Our target was a bacterial FAS1-like dehydratase domain-containing protein.

Target sequence: MVDQSAVGRRFTPVTAHVEAGRLRYFLDTLGETNPVYRDTTAAKAAGLAAPPIPPTYLFCLEMLDNEKPFEFLEALEIDLGRVLHGEQSFTYHAPVMVGDTLTFSPQVTSVADKKGGAMTLIGVETTVTNQHGVHVADTTRTIVVRNG

Starting minibinder sequence: MPERYRIRLRRLPVFLPPAGDPDAEADRELFQVGVSVAMERPEAAPNFLRAFRRRYPNVKLSPAARRVLREILEEAERR

Co-folded model of the target and the binder:
């Protein structure tokens, strides 16, 4: 079972670049046709300097070029075979757009036992900053560990 | 002005294909892109799968990747 001492642990920050070609592939699979996400002229007409990302794309960005996407689970000696994703949230404080370079800084924020200890829920909060040091977003995720 | 989006992932297994393994590229894309698509628009899963099959027309997914794929499709059907 995961120890409460894991709360506060930080893991290696991840850097990702918001590249238009990769975003286009993601948009194509979504079936998203709004030109604001693809066309700089349309984005500028909507008050943005460049096309913005769709809300859940932060998950994709954090994972795509990350060689150790579950480093924190391995550091906590958690068997990945027992792990499920739970809830994911994204809070944006400023626009995130094509051309940005983002840094994802994760930290364990909670550990809770559930179902009489049959499951442990690990909360992870990730601060996202851009190339100018601006805090553009926070993500939260819940990782579910089966203990049986 | 904060904008908040809250998405529930329904018991998707975590899997971690070896980095840099070309035989595992399809597994990595399913997890990385497919999960994000399913979070954003579960009903878009068929469209993602069409694009995915074009890129990997004959790939044999690992057992873990097949479980993730099944969950993505089931979530799309619940919607």
């Amino acid at each position: 079972m995961v120890d409460q001492s894991a709360v506060g642990r930080r893991f290696t920050p991840v850097t990702a670049h918001v590249e238009a070609g990769r975003l286009r592939y993601f948009l194509d699979t979504l079936g998203e046709t709004n030109p604001v996400y693809r066309d700089t002229t349309a984005a500028k007409a909507a008050g943005l300097a460049a096309p913005p990302i769709p809300p859940t794309y932060l998950f994709c960005l954090e994972m795509l070029d990350n060689e150790k996407p579950f480093e924190f689970l391995e550091a906590l000696e958690i068997d990945l075979g027992r792990v499920l994703h739970g809830e994911q949230s994204f809070t944006y404080h400023a626009p995130v757009m094509v051309g940005d370079t983002l840094t994802f800084s994760p930290q364990v924020t909670s550990v809770a036992d559930k179902k009489g200890g049959a499951m442990t829920l690990i909360g992870v909060e990730t601060t996202v900053t851009n190339q100018h040091g601006v805090h553009v977003a926070d993500t939260t995720r819940t990782i579910v560990v089966r203990n049986g | 002005m904060p904008e908040r989006y809250r998405i529930r992932l329904r018991r998707l297994p975590v899997f971690l294909p070896p980095a840099g393994d070309p035989d595992a590229e399809a597994d990595r894309e399913l997890f990385q892109v497919g999960v994000s698509v399913a979070m954003e628009r579960p009903e878009a899963a068929p469209n993602f799968l069409r694009a995915f099959r074009r890129r990997y027309p004959n790939v044999k997914l690992s057992p873990a990747a097949r479980r993730v794929l099944r969950e993505i499709l089931e979530e799309a059907e619940r919607r």

Nothing here was measured: every structure and every effect on binding is a computed prediction.

## Variant 1: M39D+A51Q

We began with the starting design as our reference, meaning the best design so far. The binder's M39, on its first helix, lay against target residues T56, F59, Q88 and F90, while A51, on the second helix, only grazed the target's Y25 and T29. With M39D+A51Q, the predicted verdict for binding was severe impairment.

The variant could not be placed reliably on the target. Burying a charged aspartate beside aromatic rings is a plausible cause, though A51Q may have contributed.

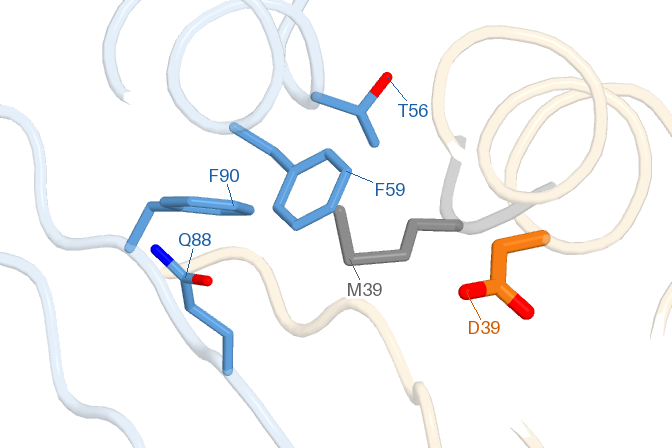
M39D beside target T56, F59, Q88 and F90, with the old side chain in gray, the new one in orange and target residues in blue. Throughout, dashed lines are the polar contacts of just the one model drawn; the text counts only contacts that most of the models share.

## Variant 2: M39Q+F48Q

Here the same methionine became glutamine, as did the binder's F48, which rested on target T29 from the second helix. When we made M39Q+F48Q, predicted binding went down sharply.

No trustworthy complex emerged. Glutamine is close to methionine in length, but its amide needs hydrogen-bond partners. Either substitution could have put a polar group where a nonpolar one fitted better.

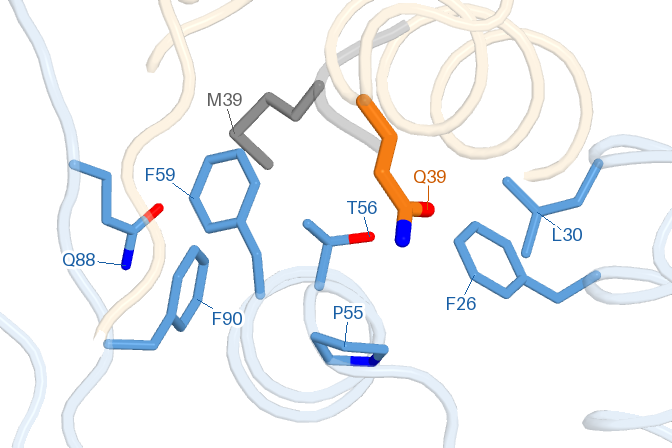
M39Q with target F26, L30, P55, T56, F59, Q88 and F90.

## Variant 3: R11H+F48N

The binder's R11, in the loop after its strand, touched target L84, and F48 had its contact with target T29. The R11H+F48N variant's predicted grip was far looser than the reference's.

Its position on the target was uncertain. F48 had again become a small polar residue, which made it a suspect, but we could not separate it from R11H.

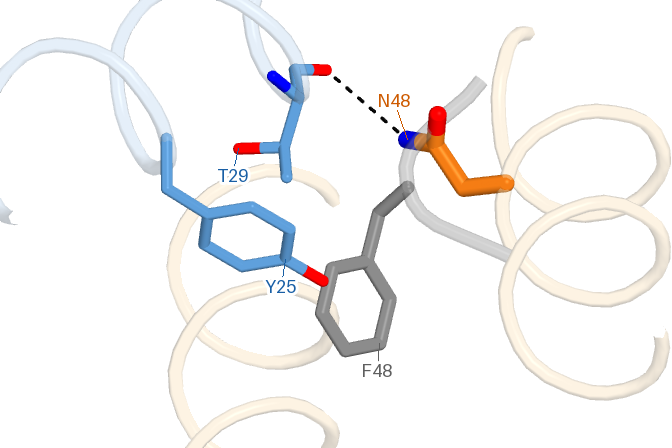
F48N near target Y25 and T29.

## Variant 4: F48Y+R55W

Both substitutions fell on the binder's second helix, where F48 met target T29 and R55 leaned against target Y25. Modeling suggested that, upon F48Y+R55W, the binder lost much of its affinity.

There was no dependable arrangement to inspect. Tyrosine keeps the ring but adds a hydroxyl, and tryptophan replaces a flexible, charged chain with rigid bulk. Either might have crowded this helix.

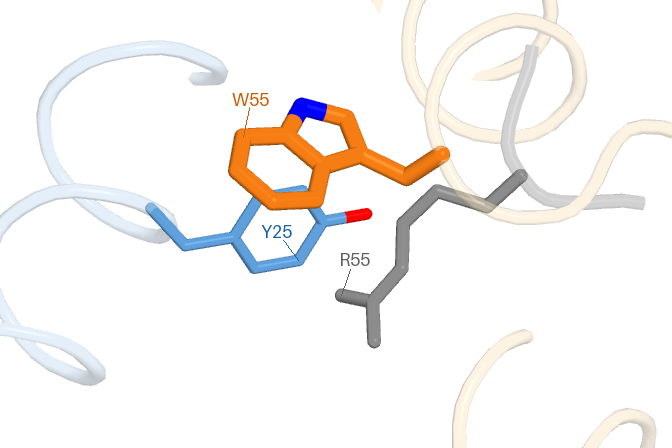
R55W beside target Y25, with the variant laid onto the earlier design's pose.

## Variant 5: V14P+F31A

The binder's loop residue V14 touched target F70, V83 and H85 and shared a backbone hydrogen bond with V83. Its F31, on the first helix, contacted target F59, M63 and F70. Taken together, V14P+F31A appeared to disfavor binding in the model.

The binding mode was left unresolved. Proline constrains the backbone and may have distorted the loop, while alanine removed a ring from a hydrophobic patch.

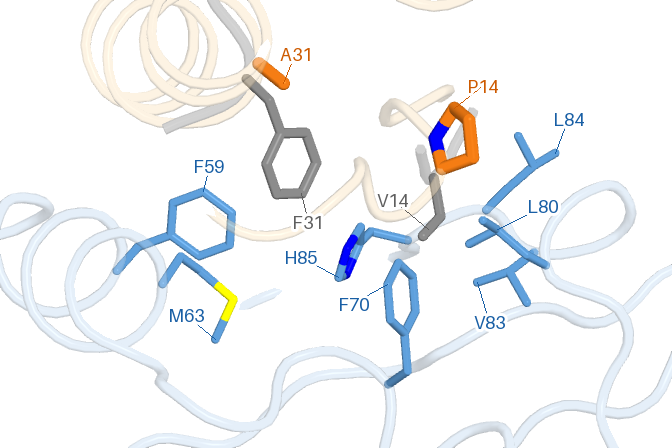
V14P and F31A with target F59, M63, F70, L80, V83, L84 and H85.

## Variant 6: M39L

Next came a single substitution at the binder's M39, in its niche among target T56, F59, Q88 and F90. M39L rendered the binder far less potent at binding, according to the prediction.

Even with leucine, no convincing complex formed, so hydrophobicity alone was apparently not enough. Leucine is branched and has a shorter reach, and I would infer that the site favored methionine's slender, flexible, nonpolar chain.

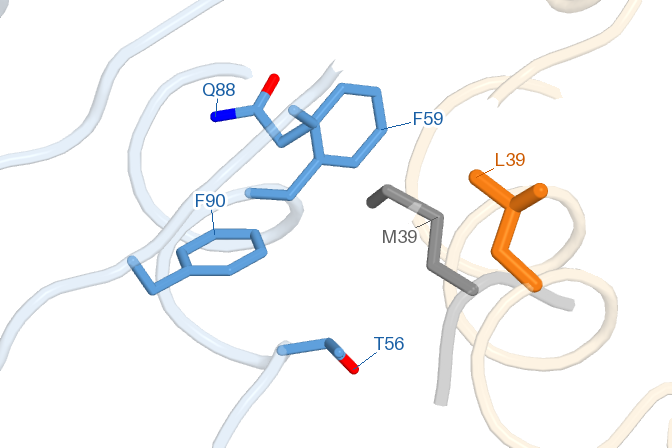
M39L among target T56, F59, Q88 and F90.

## Variant 7: E3R+P13E

The binder's E3, at the start of its strand, was hydrogen-bonded to target Y92 through the backbone. Its loop residue P13 just brushed target V83 and L84. With E3R+P13E, the computed verdict was a large impairment.

The model settled on no reliable placement. The old contacts do not explain this, since arginine can make the same backbone bond and the proline touched so little.

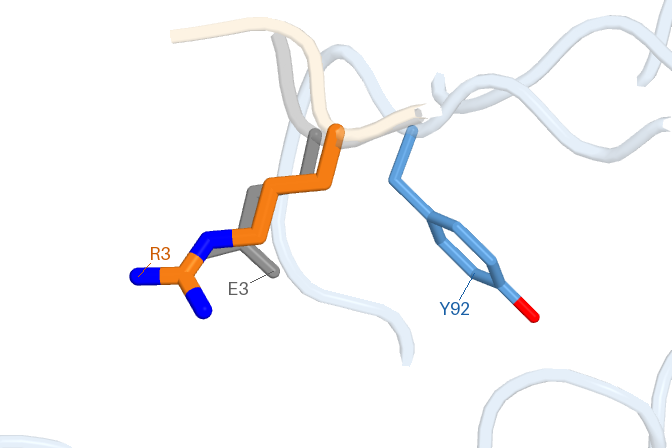
E3R next to target Y92.

## Variant 8: V14I

Back in the binder's loop, V14 sat against target F70, V83 and H85, with its backbone bonded to V83. When we made V14I, predicted binding stayed about where it was.

Isoleucine kept those neighbors and reached target I143, although the backbone bond was no longer seen. There seemed to be room for the extra carbon but no net reward, and the reference kept valine.

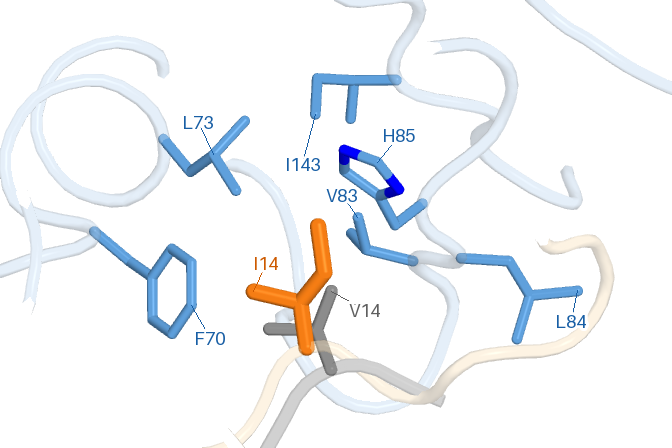
V14I with target F70, L73, V83, L84, H85 and I143.

## Variant 9: I7Y+E29D

On the binder's strand, I7 made a backbone hydrogen bond with target Q88. On its first helix, E29 touched and hydrogen-bonded to target Y25. The I7Y+E29D variant's modeled grip was tighter than before, and it became the reference.

Y7 kept the backbone bond and laid its ring against target T56 and F90, while D29 preserved both interactions with Y25. The added aromatic packing is the likelier explanation, but the substitutions came together and other contacts shifted too.

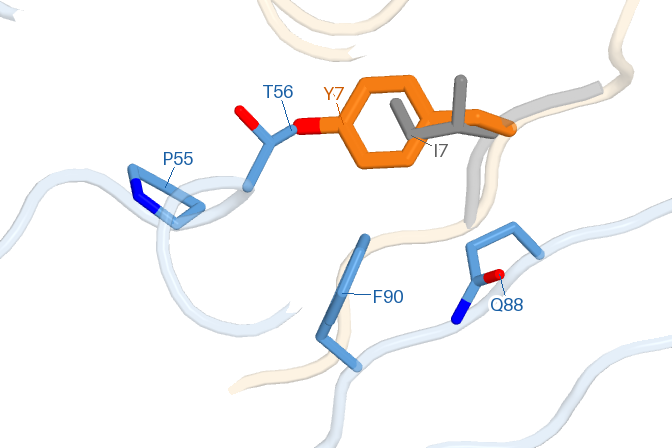
I7Y with target P55, T56, Q88 and F90.

## Variant 10: Q32F

The binder's Q32, on the first helix, touched target M63 and L64 and hydrogen-bonded to the backbone of M63. Modeling suggested that, upon Q32F, the binder gained affinity, so we carried this substitution forward.

Phenylalanine gave up the hydrogen bond, kept both neighbors and added target F59, P69 and F70. Notice that all of these are nonpolar. Covering that patch with a ring was probably worth more than the polar bond, even though the binder's F31 lost touch with M63.

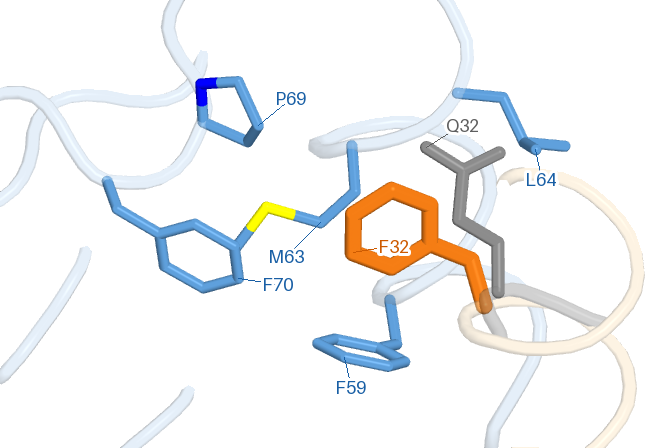
Q32F among target F59, M63, L64, P69 and F70.

## Variant 11: R4N+R41W

The binder's R4, on the strand, barely reached target F90 and T91. Its R41, in the loop between the helices, touched target L30, hydrogen-bonded to that residue's backbone and formed a salt bridge with target E32. As a pair, R4N+R41W appeared to disfavor predicted binding strongly.

N4 gained a hydrogen bond to T91, but W41 kept only the packing against L30. Losing arginine's polar links is the more likely cause, though it was not tested alone.

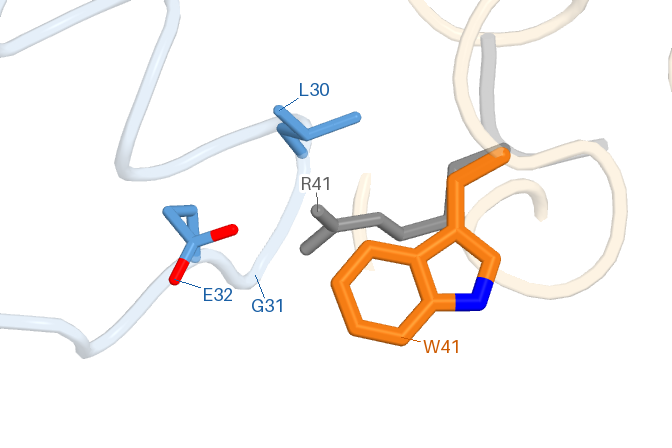
R41W beside target L30, G31 and E32.

## Variant 12: V14A+R28K

By now the binder's V14 contacted target F70, V83, L84 and H85. Its R28, on the first helix, hydrogen-bonded to the backbones of target M63, L64 and N66. V14A+R28K rendered the binder neither more nor less potent in the prediction, and the reference stood.

A14 lost F70 but kept its other neighbors and the backbone bond to V83. K28 bonded only to L64. Apparently the lost contacts were dispensable, or were offset by a new one between the binder's V35 and target H85.

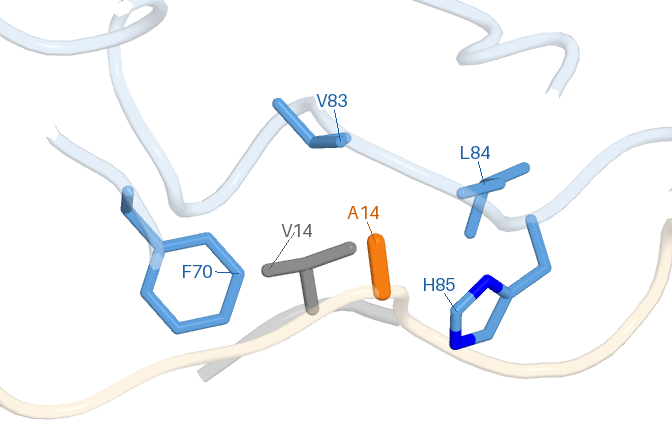
V14A with target F70, V83, L84 and H85.

## Variant 13: L16K+E40D

The binder's loop residue L16 rested on target P69 and F70. Its E40, on the first helix, touched target L30, P55 and T56 and hydrogen-bonded to both the side chain and backbone of T56. With L16K+E40D, the predicted verdict was heavy impairment.

K16 left P69, kept F70, reached target L80 and formed a salt bridge with target E74. The shorter D40 lost P55 and the bond to T56's backbone. Glutamate's reach may have been important, or lysine's charge may have suited the hydrophobic patch poorly.

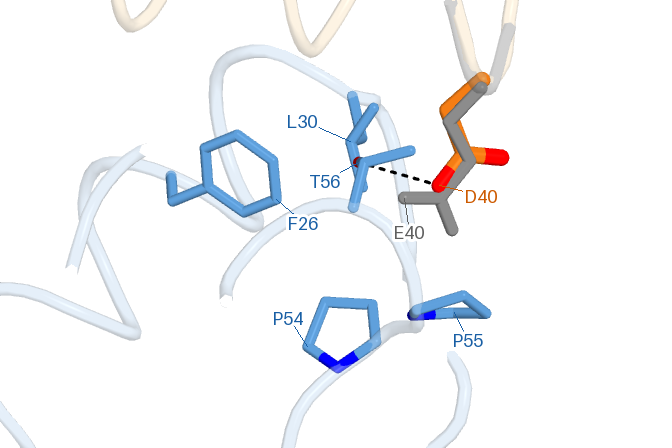
E40D with target F26, L30, P54, P55 and T56.

## Variant 14: R11N+L12A

In the binder's loop, R11 lay against target L84, and L12 made a backbone hydrogen bond with target H85. When we made R11N+L12A, predicted binding stayed put, and so did the reference.

N11 only skimmed L84 and H85, while A12 kept the backbone bond and touched H85. This stretch seemed to depend more on its main chain than on long side chains.

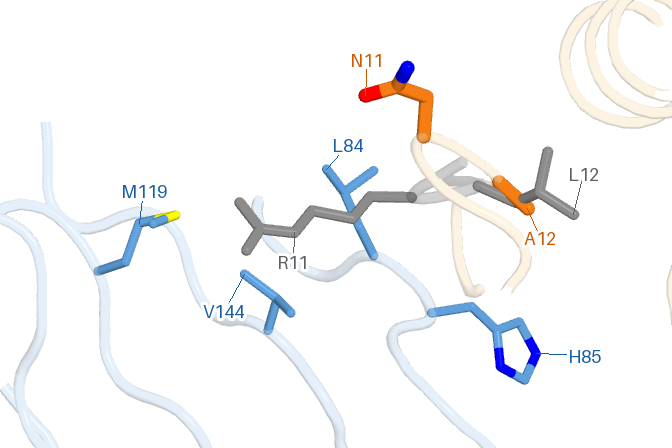
R11N and L12A with target L84, H85, M119 and V144.

## Variant 15: L16M

This time the binder's L16, against target P69 and F70, was changed alone. The L16M variant's computed grip was no tighter or looser than before, so leucine stayed.

Methionine kept both contacts and added target L80. The two hydrophobic side chains seemed to serve this patch about equally well.

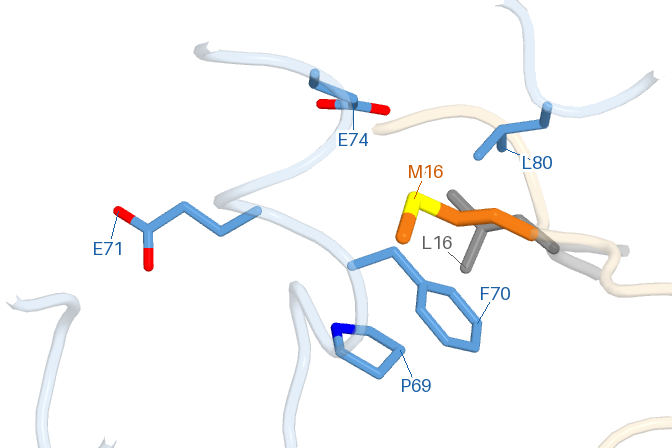
L16M with target P69, F70, E71, E74 and L80.

## Variant 16: D29E+F52M

The binder's D29 touched and hydrogen-bonded to target Y25, which its F52, on the second helix, only grazed. Modeling suggested that, upon D29E+F52M, the binder retained its affinity, and the reference was unchanged.

The restored glutamate made the same interactions with Y25, and M52 remained marginal. Either acid seemed acceptable, which points toward I7Y as the source of the gain in variant 9 without proving it.

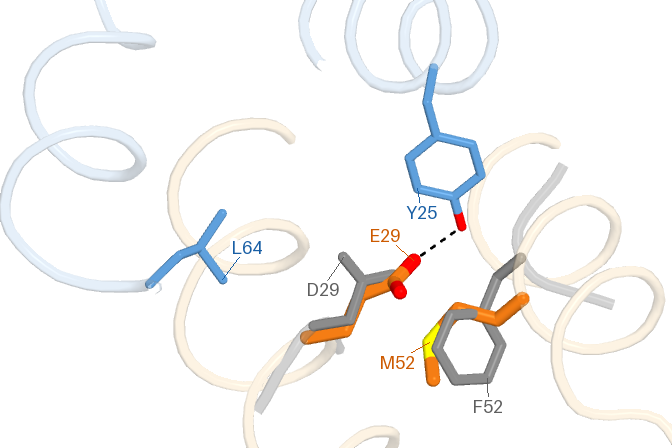
D29E and F52M with target Y25 and L64.

## Variant 17: V14L+A19M

Both positions lay in the binder's long loop, with V14 against target F70, V83, L84 and H85, and A19 touching target E67. Taken together, V14L+A19M appeared binding-neutral in the model, and neither was kept.

L14 held the backbone bond to V83 but lost L84, while M19 added target P69. Alanine, isoleucine and leucine had now all been tolerated at position 14, suggesting that size mattered little there.

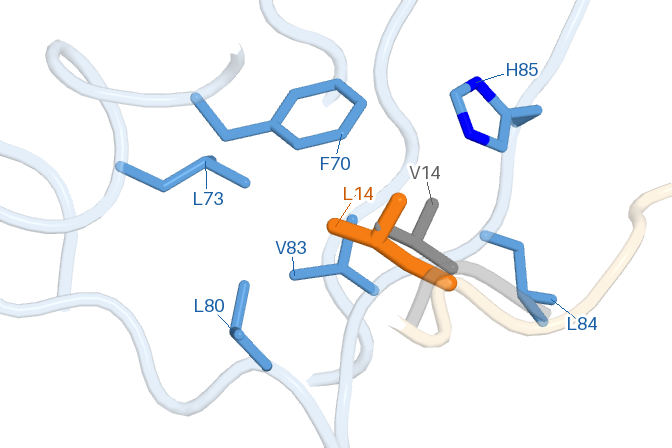
V14L with target F70, L73, L80, V83, L84 and H85.

## Variant 18: Y7F+P13E

The binder's Y7 lay against target T56 and F90, with its backbone bonded to target Q88, while P13 brushed target V83 and L84. Y7F+P13E rendered the binder more potent in the prediction, giving us a new reference.

F7 kept tyrosine's contacts and added target P55, and E13 stayed peripheral. Dropping the hydroxyl may have let the ring settle better, though P13E could have helped too. Its tolerance here also cast suspicion on E3R in variant 7, albeit in a different background.

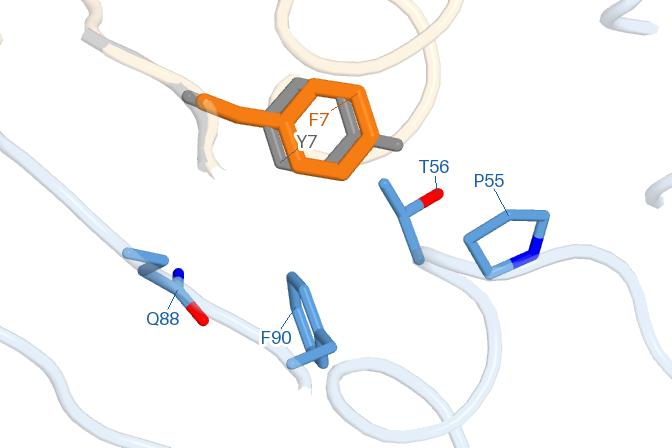
Y7F with target P55, T56, Q88 and F90.

## Variant 19: V35T

The binder's V35, on the first helix, sat against target F59. With V35T, the predicted verdict was impairment, and the reference kept valine.

Threonine still touched F59, but the binder's R4, F7 and R11 lost contact with target T91, P55 and V144, respectively. The shapes are nearly identical, so the likely cost was a hydroxyl replacing a methyl beside an aromatic ring.

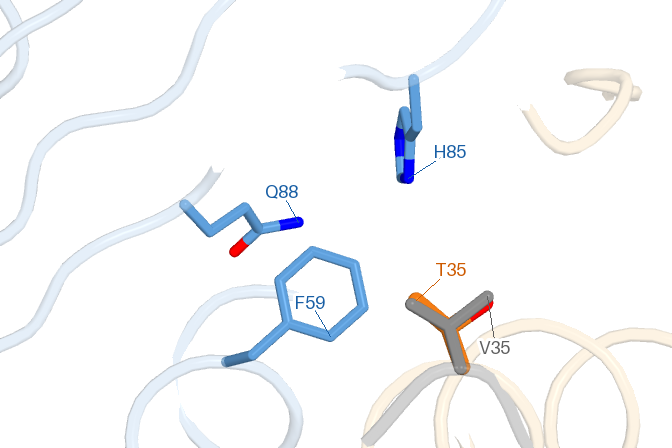
V35T with target F59, H85 and Q88.

## The best design and what the target favored

The best design was variant 18, which carried I7F+P13E+E29D+Q32F relative to the start. It was predicted to bind far better than the starting design, with a confidently modeled interface.

Final sequence: MPERYRFRLRRLEVFLPPAGDPDAEADRDLFFVGVSVAMERPEAAPNFLRAFRRRYPNVKLSPAARRVLREILEEAERR

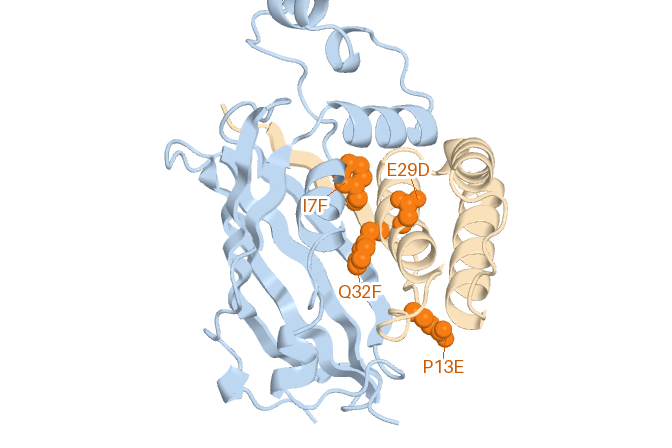
The whole final complex, with the target in pale blue, the binder in pale orange and the side chains that differ from the start as orange spheres.

So what did the predictions favor? The foundation was a binder strand and loop paired with the target's backbone, through binder positions 3, 5, 7, 12 and 14. Side-chain size seemed flexible at 11, 12 and 14.

On that foundation, they favored nonpolar side chains fitted to particular patches. The clearest gain came from phenylalanine at binder position 32, covering target F59, M63, L64, P69 and F70. Both other gains included a ring at binder position 7, beside target T56 and F90. The binder also did best with methionine at 39, valine at 35, and leucine or methionine at 16.

Among polar residues, either acid served at binder position 29, facing target Y25. On evidence from paired substitutions, the predictions also favored keeping the binder's E40 for target T56, R41 for target E32, F48 for target T29, and E3.

The clearest things to avoid were a branched leucine at binder position 39 and a hydroxyl at 35. Polar residues at 39 or 48, lysine at 16 and proline at 14 also accompanied predicted losses, though never alone. Extra contacts did not guarantee a gain: the model favored side chains whose shape and polarity matched the surface beneath them.